The target was a Rieske domain-containing protein from Pseudomonadota.

Target sequence: MNTERLLCALDDLPDGGSRGMLREGLDDRLCVVRQGDDVFVWLNDCPHEHRPMEYRQDRFLSGDGRHIVCYAHSAHFDIRTGRCFAGPCIGQRLTKVPALVANGKVWIPVELPSIFD

Starting minibinder sequence: SREERIPVVRRFIAMVEDKIEEYISMLAAGRLGRRERREVERKLAEAIGQAQRLIAGLERLLQ

Predicted starting complex, target first:
């Protein structure tokens, strides 16, 4: 059994954009953001109300592409750190999924960080 | 392929080991309240288990 999962090819991600991954029902479990050769992966779970962040599939970023936005109550998060800097959950963070880019591929561990209770 | 997976698993092991060291340092600093200390101890135990499973996975890849 493998402890690592190939999530996608880097080229599957829009540069400067975002995409949902690991779909369960109508919602994706992961929010994936690409900036050049860097990929940031977060659980799709807004710390304010523990809900998916996107109102439209694959759309996690502000209009200028500079922040992650939870549209339920307009929480804004830093893409690189996951820290909320505007909205109802300032000081809280998205839950990070460790991700590695290697040989044009994006890898994550099969064991994802636990989402609370 | 196995050749691609080995370095990926090694890097995940290193990342989890960094978290383990971070939690050990937090406990050693003695600045946590009782509830916070228990939470960090729980996270440390989870991280150790994850490292052990990743290491077992690496050993399977190296066979």
């Amino acid at each position: 059994m493998n402890t690592e999962r190939l999530l996608c090819a880097l080229d599957d991600l829009p540069d400067g954009g975002s995409r949902g991954m690991l779909r369960e029902g109508l919602d994706d479990r992961l929010c994936v953001v690409r900036q050049g050769d860097d990929v940031f992966v977060w659980l799709n779970d807004c710390p304010h109300e523990h809900r998916p962040m996107e109102y439209r599939q694959d759309r996690f970023l502000s209009g200028d592409g500079r922040h992650i936005v939870c549209y339920a109550h307009s929480a804004h998060f830093d893409i690189r750190t996951g820290r909320c800097f505007a909205g109802p959950c300032i000081g809280q963070r998205l839950t990070k999924v460790p991700a590695l880019v290697a040989n044009g591929k994006v890898w994550i561990p099969v064991e994802l960080p636990s989402i609370f209770d | 392929s196995r050749e691609e997976r080995i370095p990926v698993v090694r890097r995940f092991i290193a990342m989890v080991e960094d978290k383990i060291e971070e939690y050990i340092s937090m406990l050693a600093a003695g600045r946590l309240g009782r509830r916070e200390r228990r939470e960090v101890e729980r996270k440390l135990a989870e991280a150790i288990g994850q490292a052990q499973r990743l290491i077992a996975g690496l050993e399977r890849l190296l066979q």

All structures were modeled, and every statement about binding is a prediction drawn from them, not a measurement.

The first mutant, with arginine in place of the binder's Phe12, isoleucine in place of Leu54 and glutamate in place of Arg60, was less likely to bind, by the model. Phe12 had nestled among target Glu4, Pro98, Leu100, Trp107, Ile108 and Pro109, a largely nonpolar patch probably ill suited to arginine. Arg60's hydrogen bond to the target's Met1 backbone also went, and the binder sat differently.

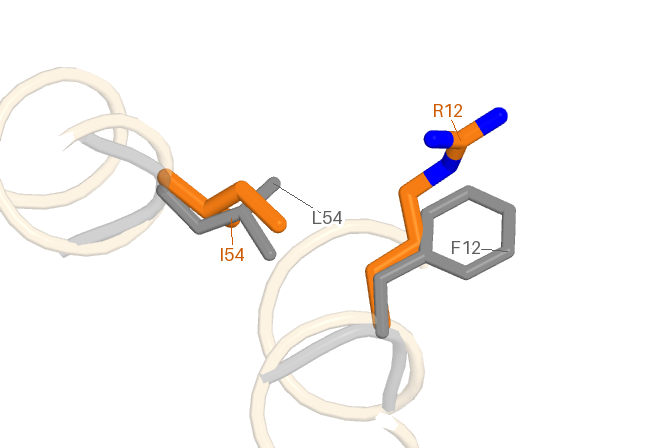
Arginine in place of Phe12 and isoleucine in place of Leu54, with old side chains gray, new ones orange, and no target residue (blue elsewhere) near enough to draw. In every panel, a dashed line is a polar contact in that particular model; some don't hold up in repeat predictions, and the text doesn't count them.

With glutamine in place of Glu4, phenylalanine in place of Arg5 and aspartate in place of Leu61, predicted affinity fell sharply. Binder Glu4 and Arg5 had formed salt bridges with target Lys105 and Glu4, respectively. Neutral replacements cannot form these, which may explain why the binder could not be placed reliably.

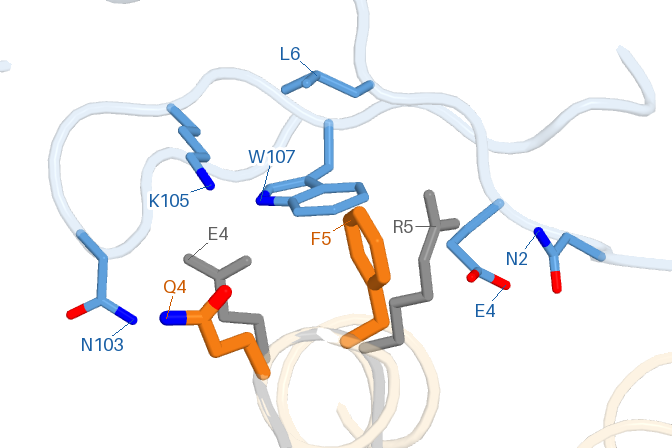
Phenylalanine in place of Arg5 and glutamine in place of Glu4, overlaid on the earlier complex near target Glu4, Lys105 and Trp107.

Leucine in place of Glu4 and valine in place of Arg53 were computed to be highly unfavorable together. Both swapped charge for hydrocarbon, removing the partners of target Lys105 and Glu111, and the binder's position became uncertain.

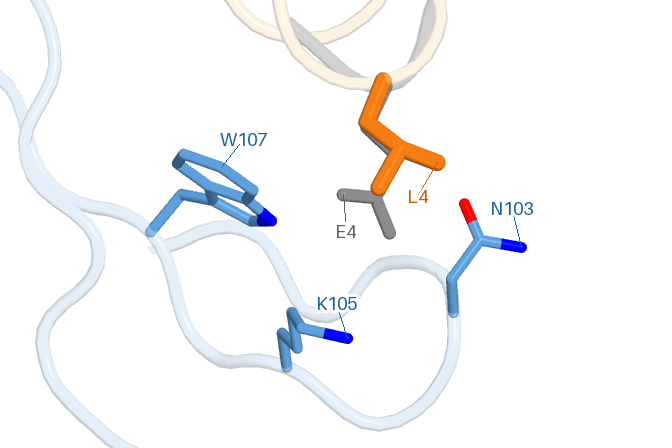
Leucine in place of Glu4, near target Asn103, Lys105 and Trp107.

A mutant with tryptophan in place of Glu4, phenylalanine in place of Val8 and lysine in place of Arg53 was expected to be a far weaker binder. No dependable complex emerged. The bridge to target Lys105 was no longer possible, and a ring may have crowded the spot where Val8 met target Glu4 and Trp107.

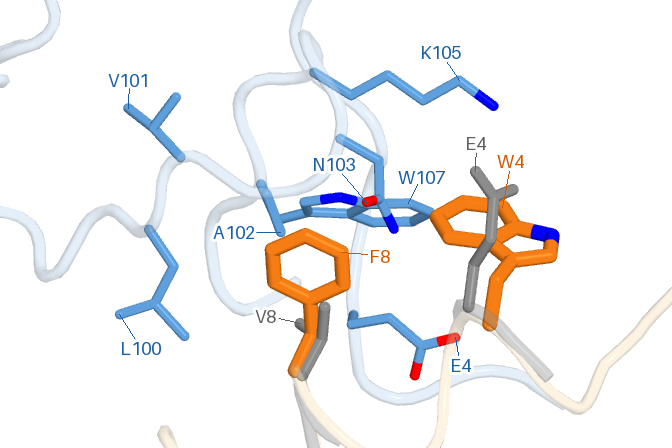
Phenylalanine in place of Val8 and tryptophan in place of Glu4, overlaid on the earlier complex near target Glu4, Lys105 and Trp107.

Threonine in place of Val16, phenylalanine in place of Tyr23 and aspartate in place of Ser25 raised predicted affinity. None of the old residues had held a lasting contact. Now Phe23 rested against target Ile115, a plausible hydrophobic gain, and Thr16 grazed Ile115 and Phe116, while Asp25 stayed clear. Binder Lys43 also paired with target Asp117, and binder Gln50 reached target Glu111. This became the best design so far.

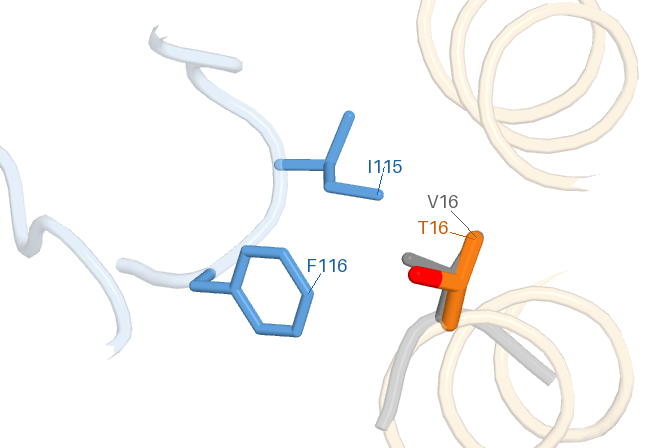
Threonine in place of Val16, near target Ile115 and Phe116.

On that background, aspartate in place of Pro7 and valine in place of Lys19 were computed to be favorable, and both were kept. Their own contacts did not explain this: neither steadily touched the target, whereas Lys19 had engaged its Ile115 and Phe116. New hydrogen bonds elsewhere may have helped, from binder Glu4 to target Asn103 and binder Arg42 to target Ser114.

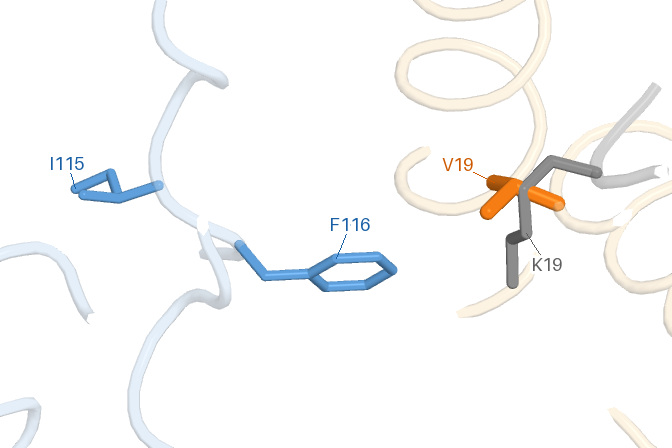
Valine in place of Lys19, near target Ile115 and Phe116.

Leucine in place of Lys43 made the design much less likely to bind, by the model. Lysine had hydrogen-bonded to the target's Ser114 backbone and leaned on Phe116. Leucine, whose side chain cannot donate that bond, only brushed Ser114 and Ile115, and new nonpolar contacts nearby apparently did not compensate.

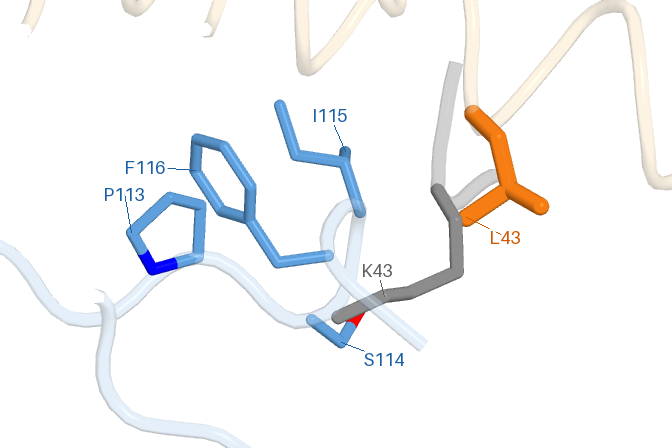
Leucine in place of Lys43, near target Ser114, Ile115 and Phe116.

With phenylalanine in place of Val9 and alanine in place of Arg11, predicted affinity fell steeply. Val9 had touched target Glu4, and Arg11 had lain against target Leu100. Extra bulk at one site or lost reach at the other could be responsible, but the modeled complex was too uncertain to tell.

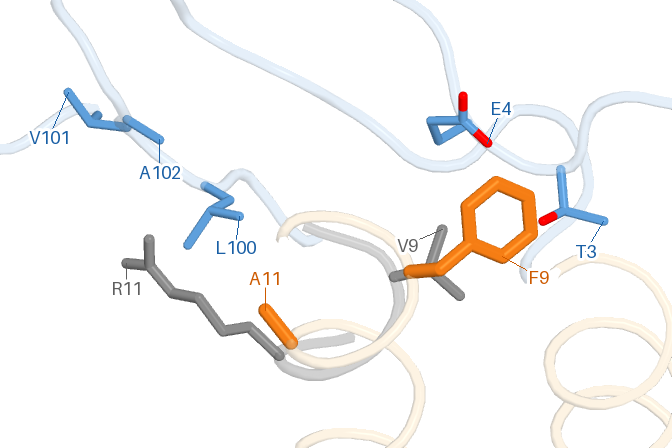
Phenylalanine in place of Val9 and alanine in place of Arg11, near target Glu4 and Leu100.

Asparagine in place of Arg11, threonine in place of Lys43 and glutamine in place of Leu61 were expected to give a much weaker binder. It had no trustworthy placement. The shorter side chains at 11 and 43 perhaps could not reach target Leu100, Ser114 and Phe116 as the originals had.

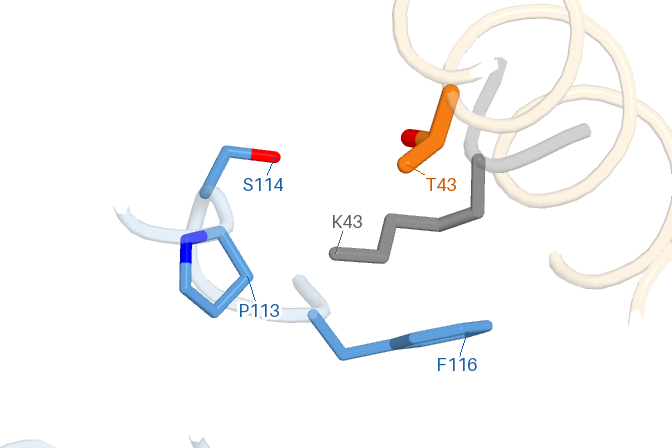
Threonine in place of Lys43, overlaid on the earlier complex near target Pro113, Ser114 and Phe116.

Arginine in place of Val19 and glutamate in place of Arg37 lowered predicted affinity. Arg19 added hydrogen bonds to the target backbone at Ile115 and Asp117, while position 37 stayed out of contact. Binder Arg42, however, lost its bond to target Ser114, so the new contacts may have come at the expense of existing ones.

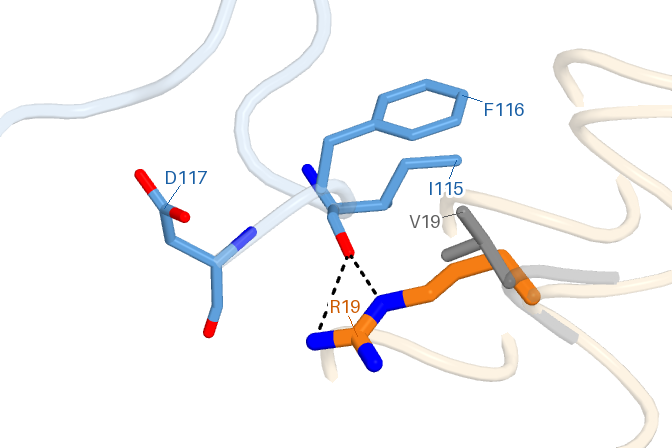
Arginine in place of Val19, near target Ile115, Phe116 and Asp117.

A single change, asparagine in place of Glu4, was computed to be strongly unfavorable. Asparagine kept the hydrogen bond to target Asn103 but lost the salt bridge to Lys105, suggesting that polarity alone was not enough here.

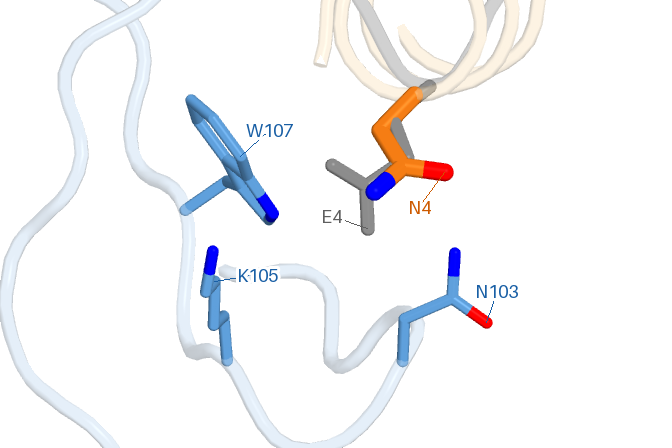
Asparagine in place of Glu4, near target Asn103, Lys105 and Trp107.

The mutant with methionine in place of Val40 and serine in place of Arg42 was far less likely to bind, by the model. Val40 had touched target Phe116, and Arg42 had hydrogen-bonded to target Ser114 and the Ile115 backbone. Neither replacement held on, and binder Lys43 lost its contacts with the same loop.

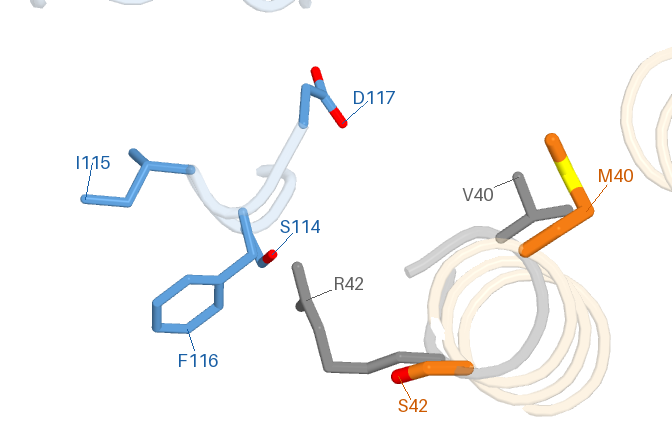
Serine in place of Arg42 and methionine in place of Val40, near target Ser114, Ile115 and Phe116.

With tyrosine in place of Phe12, alanine in place of Arg42 and glutamate in place of Arg53, predicted affinity fell a long way. Tyrosine gained hydrogen bonds to the target backbone at Pro98 and Trp107, but alanine gave up Arg42's bonds, and Glu53 turned a salt bridge with target Glu111 into likely repulsion. Tyrosine's own effect could not be separated.

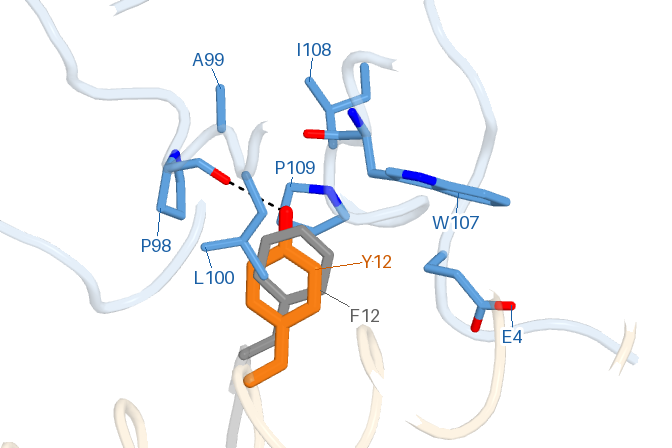
Tyrosine in place of Phe12, near target Pro98, Leu100, Trp107 and Pro109.

Lysine in place of Arg53, alone, was expected to make a weaker binder. The salt bridge with target Glu111 survived, so local contacts did not explain the drop. Farther off, binder Arg42 and Lys43 lost their hydrogen bonds to the target.

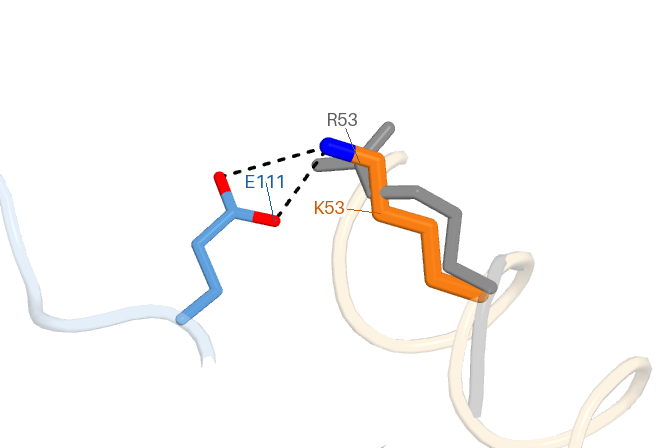
Lysine in place of Arg53, near target Glu111.

Aspartate in place of Glu4 cut predicted affinity sharply. It retained the charge and the hydrogen bond to target Asn103, yet made no bridge to Lys105, probably because it is one carbon shorter. Binder Arg42 and Lys43 again lost hydrogen bonds. Taken with the asparagine mutant, this suggested that both length and charge mattered.

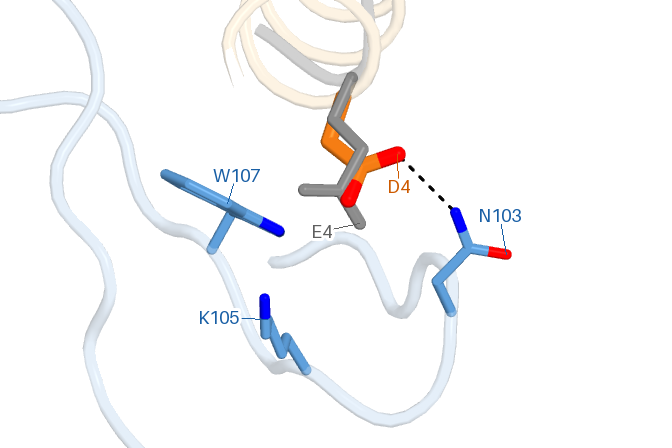
Aspartate in place of Glu4, near target Asn103, Lys105 and Trp107.

Phenylalanine in place of Gln50 made the design more likely to bind, by the model. Glutamine had touched only target Glu111, whereas the ring also met Pro109, Pro113 and Phe116, plausibly burying more nonpolar surface. Binder Val19 and Phe23 settled against target Ile115, though some contacts elsewhere lapsed. The change was carried forward.

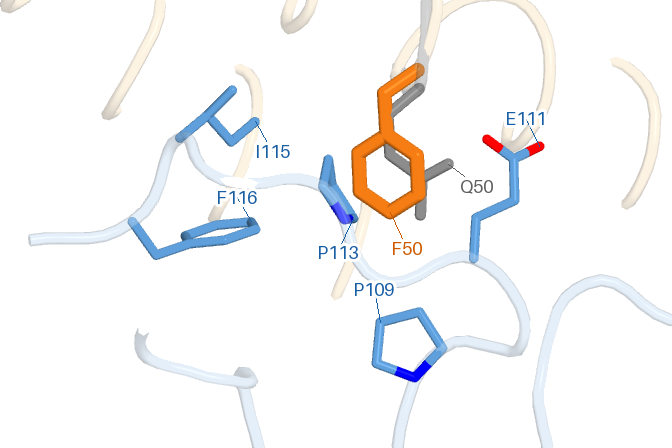
Phenylalanine in place of Gln50, near target Pro109, Glu111, Pro113 and Phe116.

Isoleucine in place of both Arg5 and Val8, with valine in place of Leu54, was computed to be very unfavorable. Arg5 and Val8 had sat against target Glu4 and Trp107. Losing Arg5's salt bridge or disturbing that fit may have been why no reliable arrangement was found.

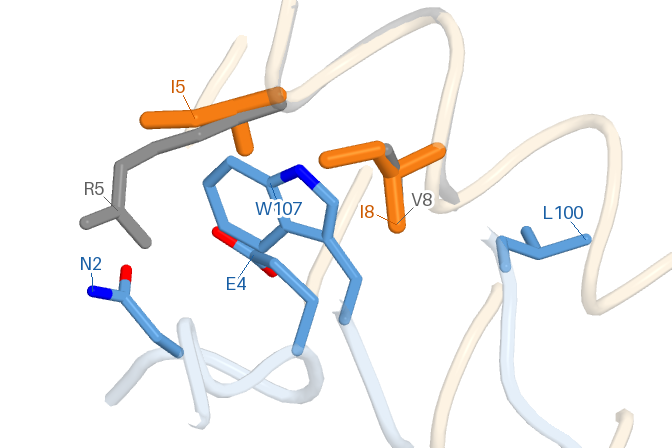
Isoleucine in place of Arg5 and Val8, overlaid on the earlier complex near target Glu4, Leu100 and Trp107.

Arginine in place of Asp7 and aspartate in place of Arg31 left predicted affinity about level with the best design so far, and were not kept. Neither old residue had a lasting target contact. Arg7 merely skimmed target Asn103 and Asp31 stayed clear in the binder's loop, which probably explains why both charge reversals were tolerated.

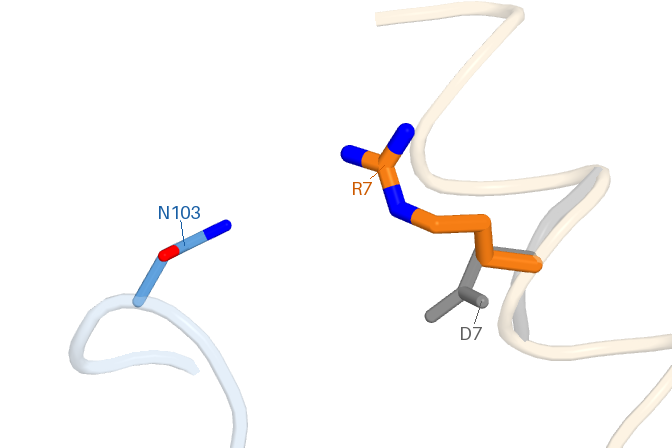
Arginine in place of Asp7, near target Asn103.

The best design overall carried Asp7, Thr16, Val19, Phe23, Asp25 and Phe50. Its interface was modeled with confidence, and it was expected to be a far stronger binder than the starting design.

Final sequence: SREERIDVVRRFIAMTEDVIEEFIDMLAAGRLGRRERREVERKLAEAIGFAQRLIAGLERLLQ

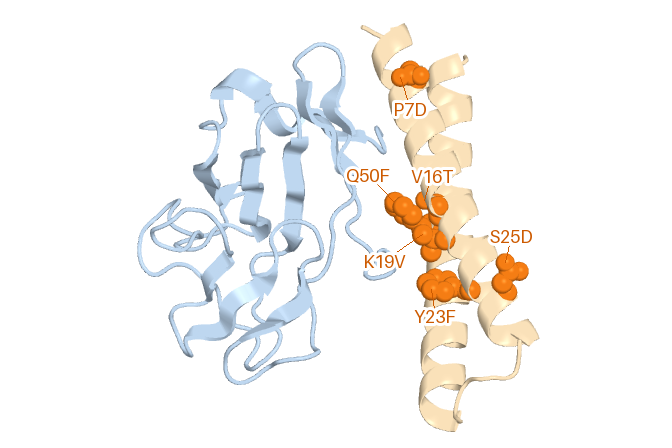
The final complex, with the target pale blue, the binder pale orange and side chains that differ from the start as orange spheres.

The predictions favored a nonpolar center flanked by matched charges. On the binder's first helix, Phe12 occupied the patch around target Pro98, Leu100 and Trp107, supported by compact Val8 and Val9 and long Arg11 and Met15. Phe50 on the second helix, with Val19 and Phe23, extended the nonpolar contact along the target's C-terminal loop. The preferred charges were glutamate at binder position 4 for target Lys105, arginine at 53 for target Glu111 and, on evidence from combined changes only, arginine at 5 for target Glu4. Long basic side chains at binder positions 42 and 43 were favored when tested, although neither was among the final design's main contacts.

The predictions argued against shortening or neutralizing the salt-bridging residues, even by conservative swaps. Less certainly, since other changes came along, they also argued against a charge at binder position 12, bulky rings at 8 or 9, a basic residue at 19, and an acid facing target Glu111.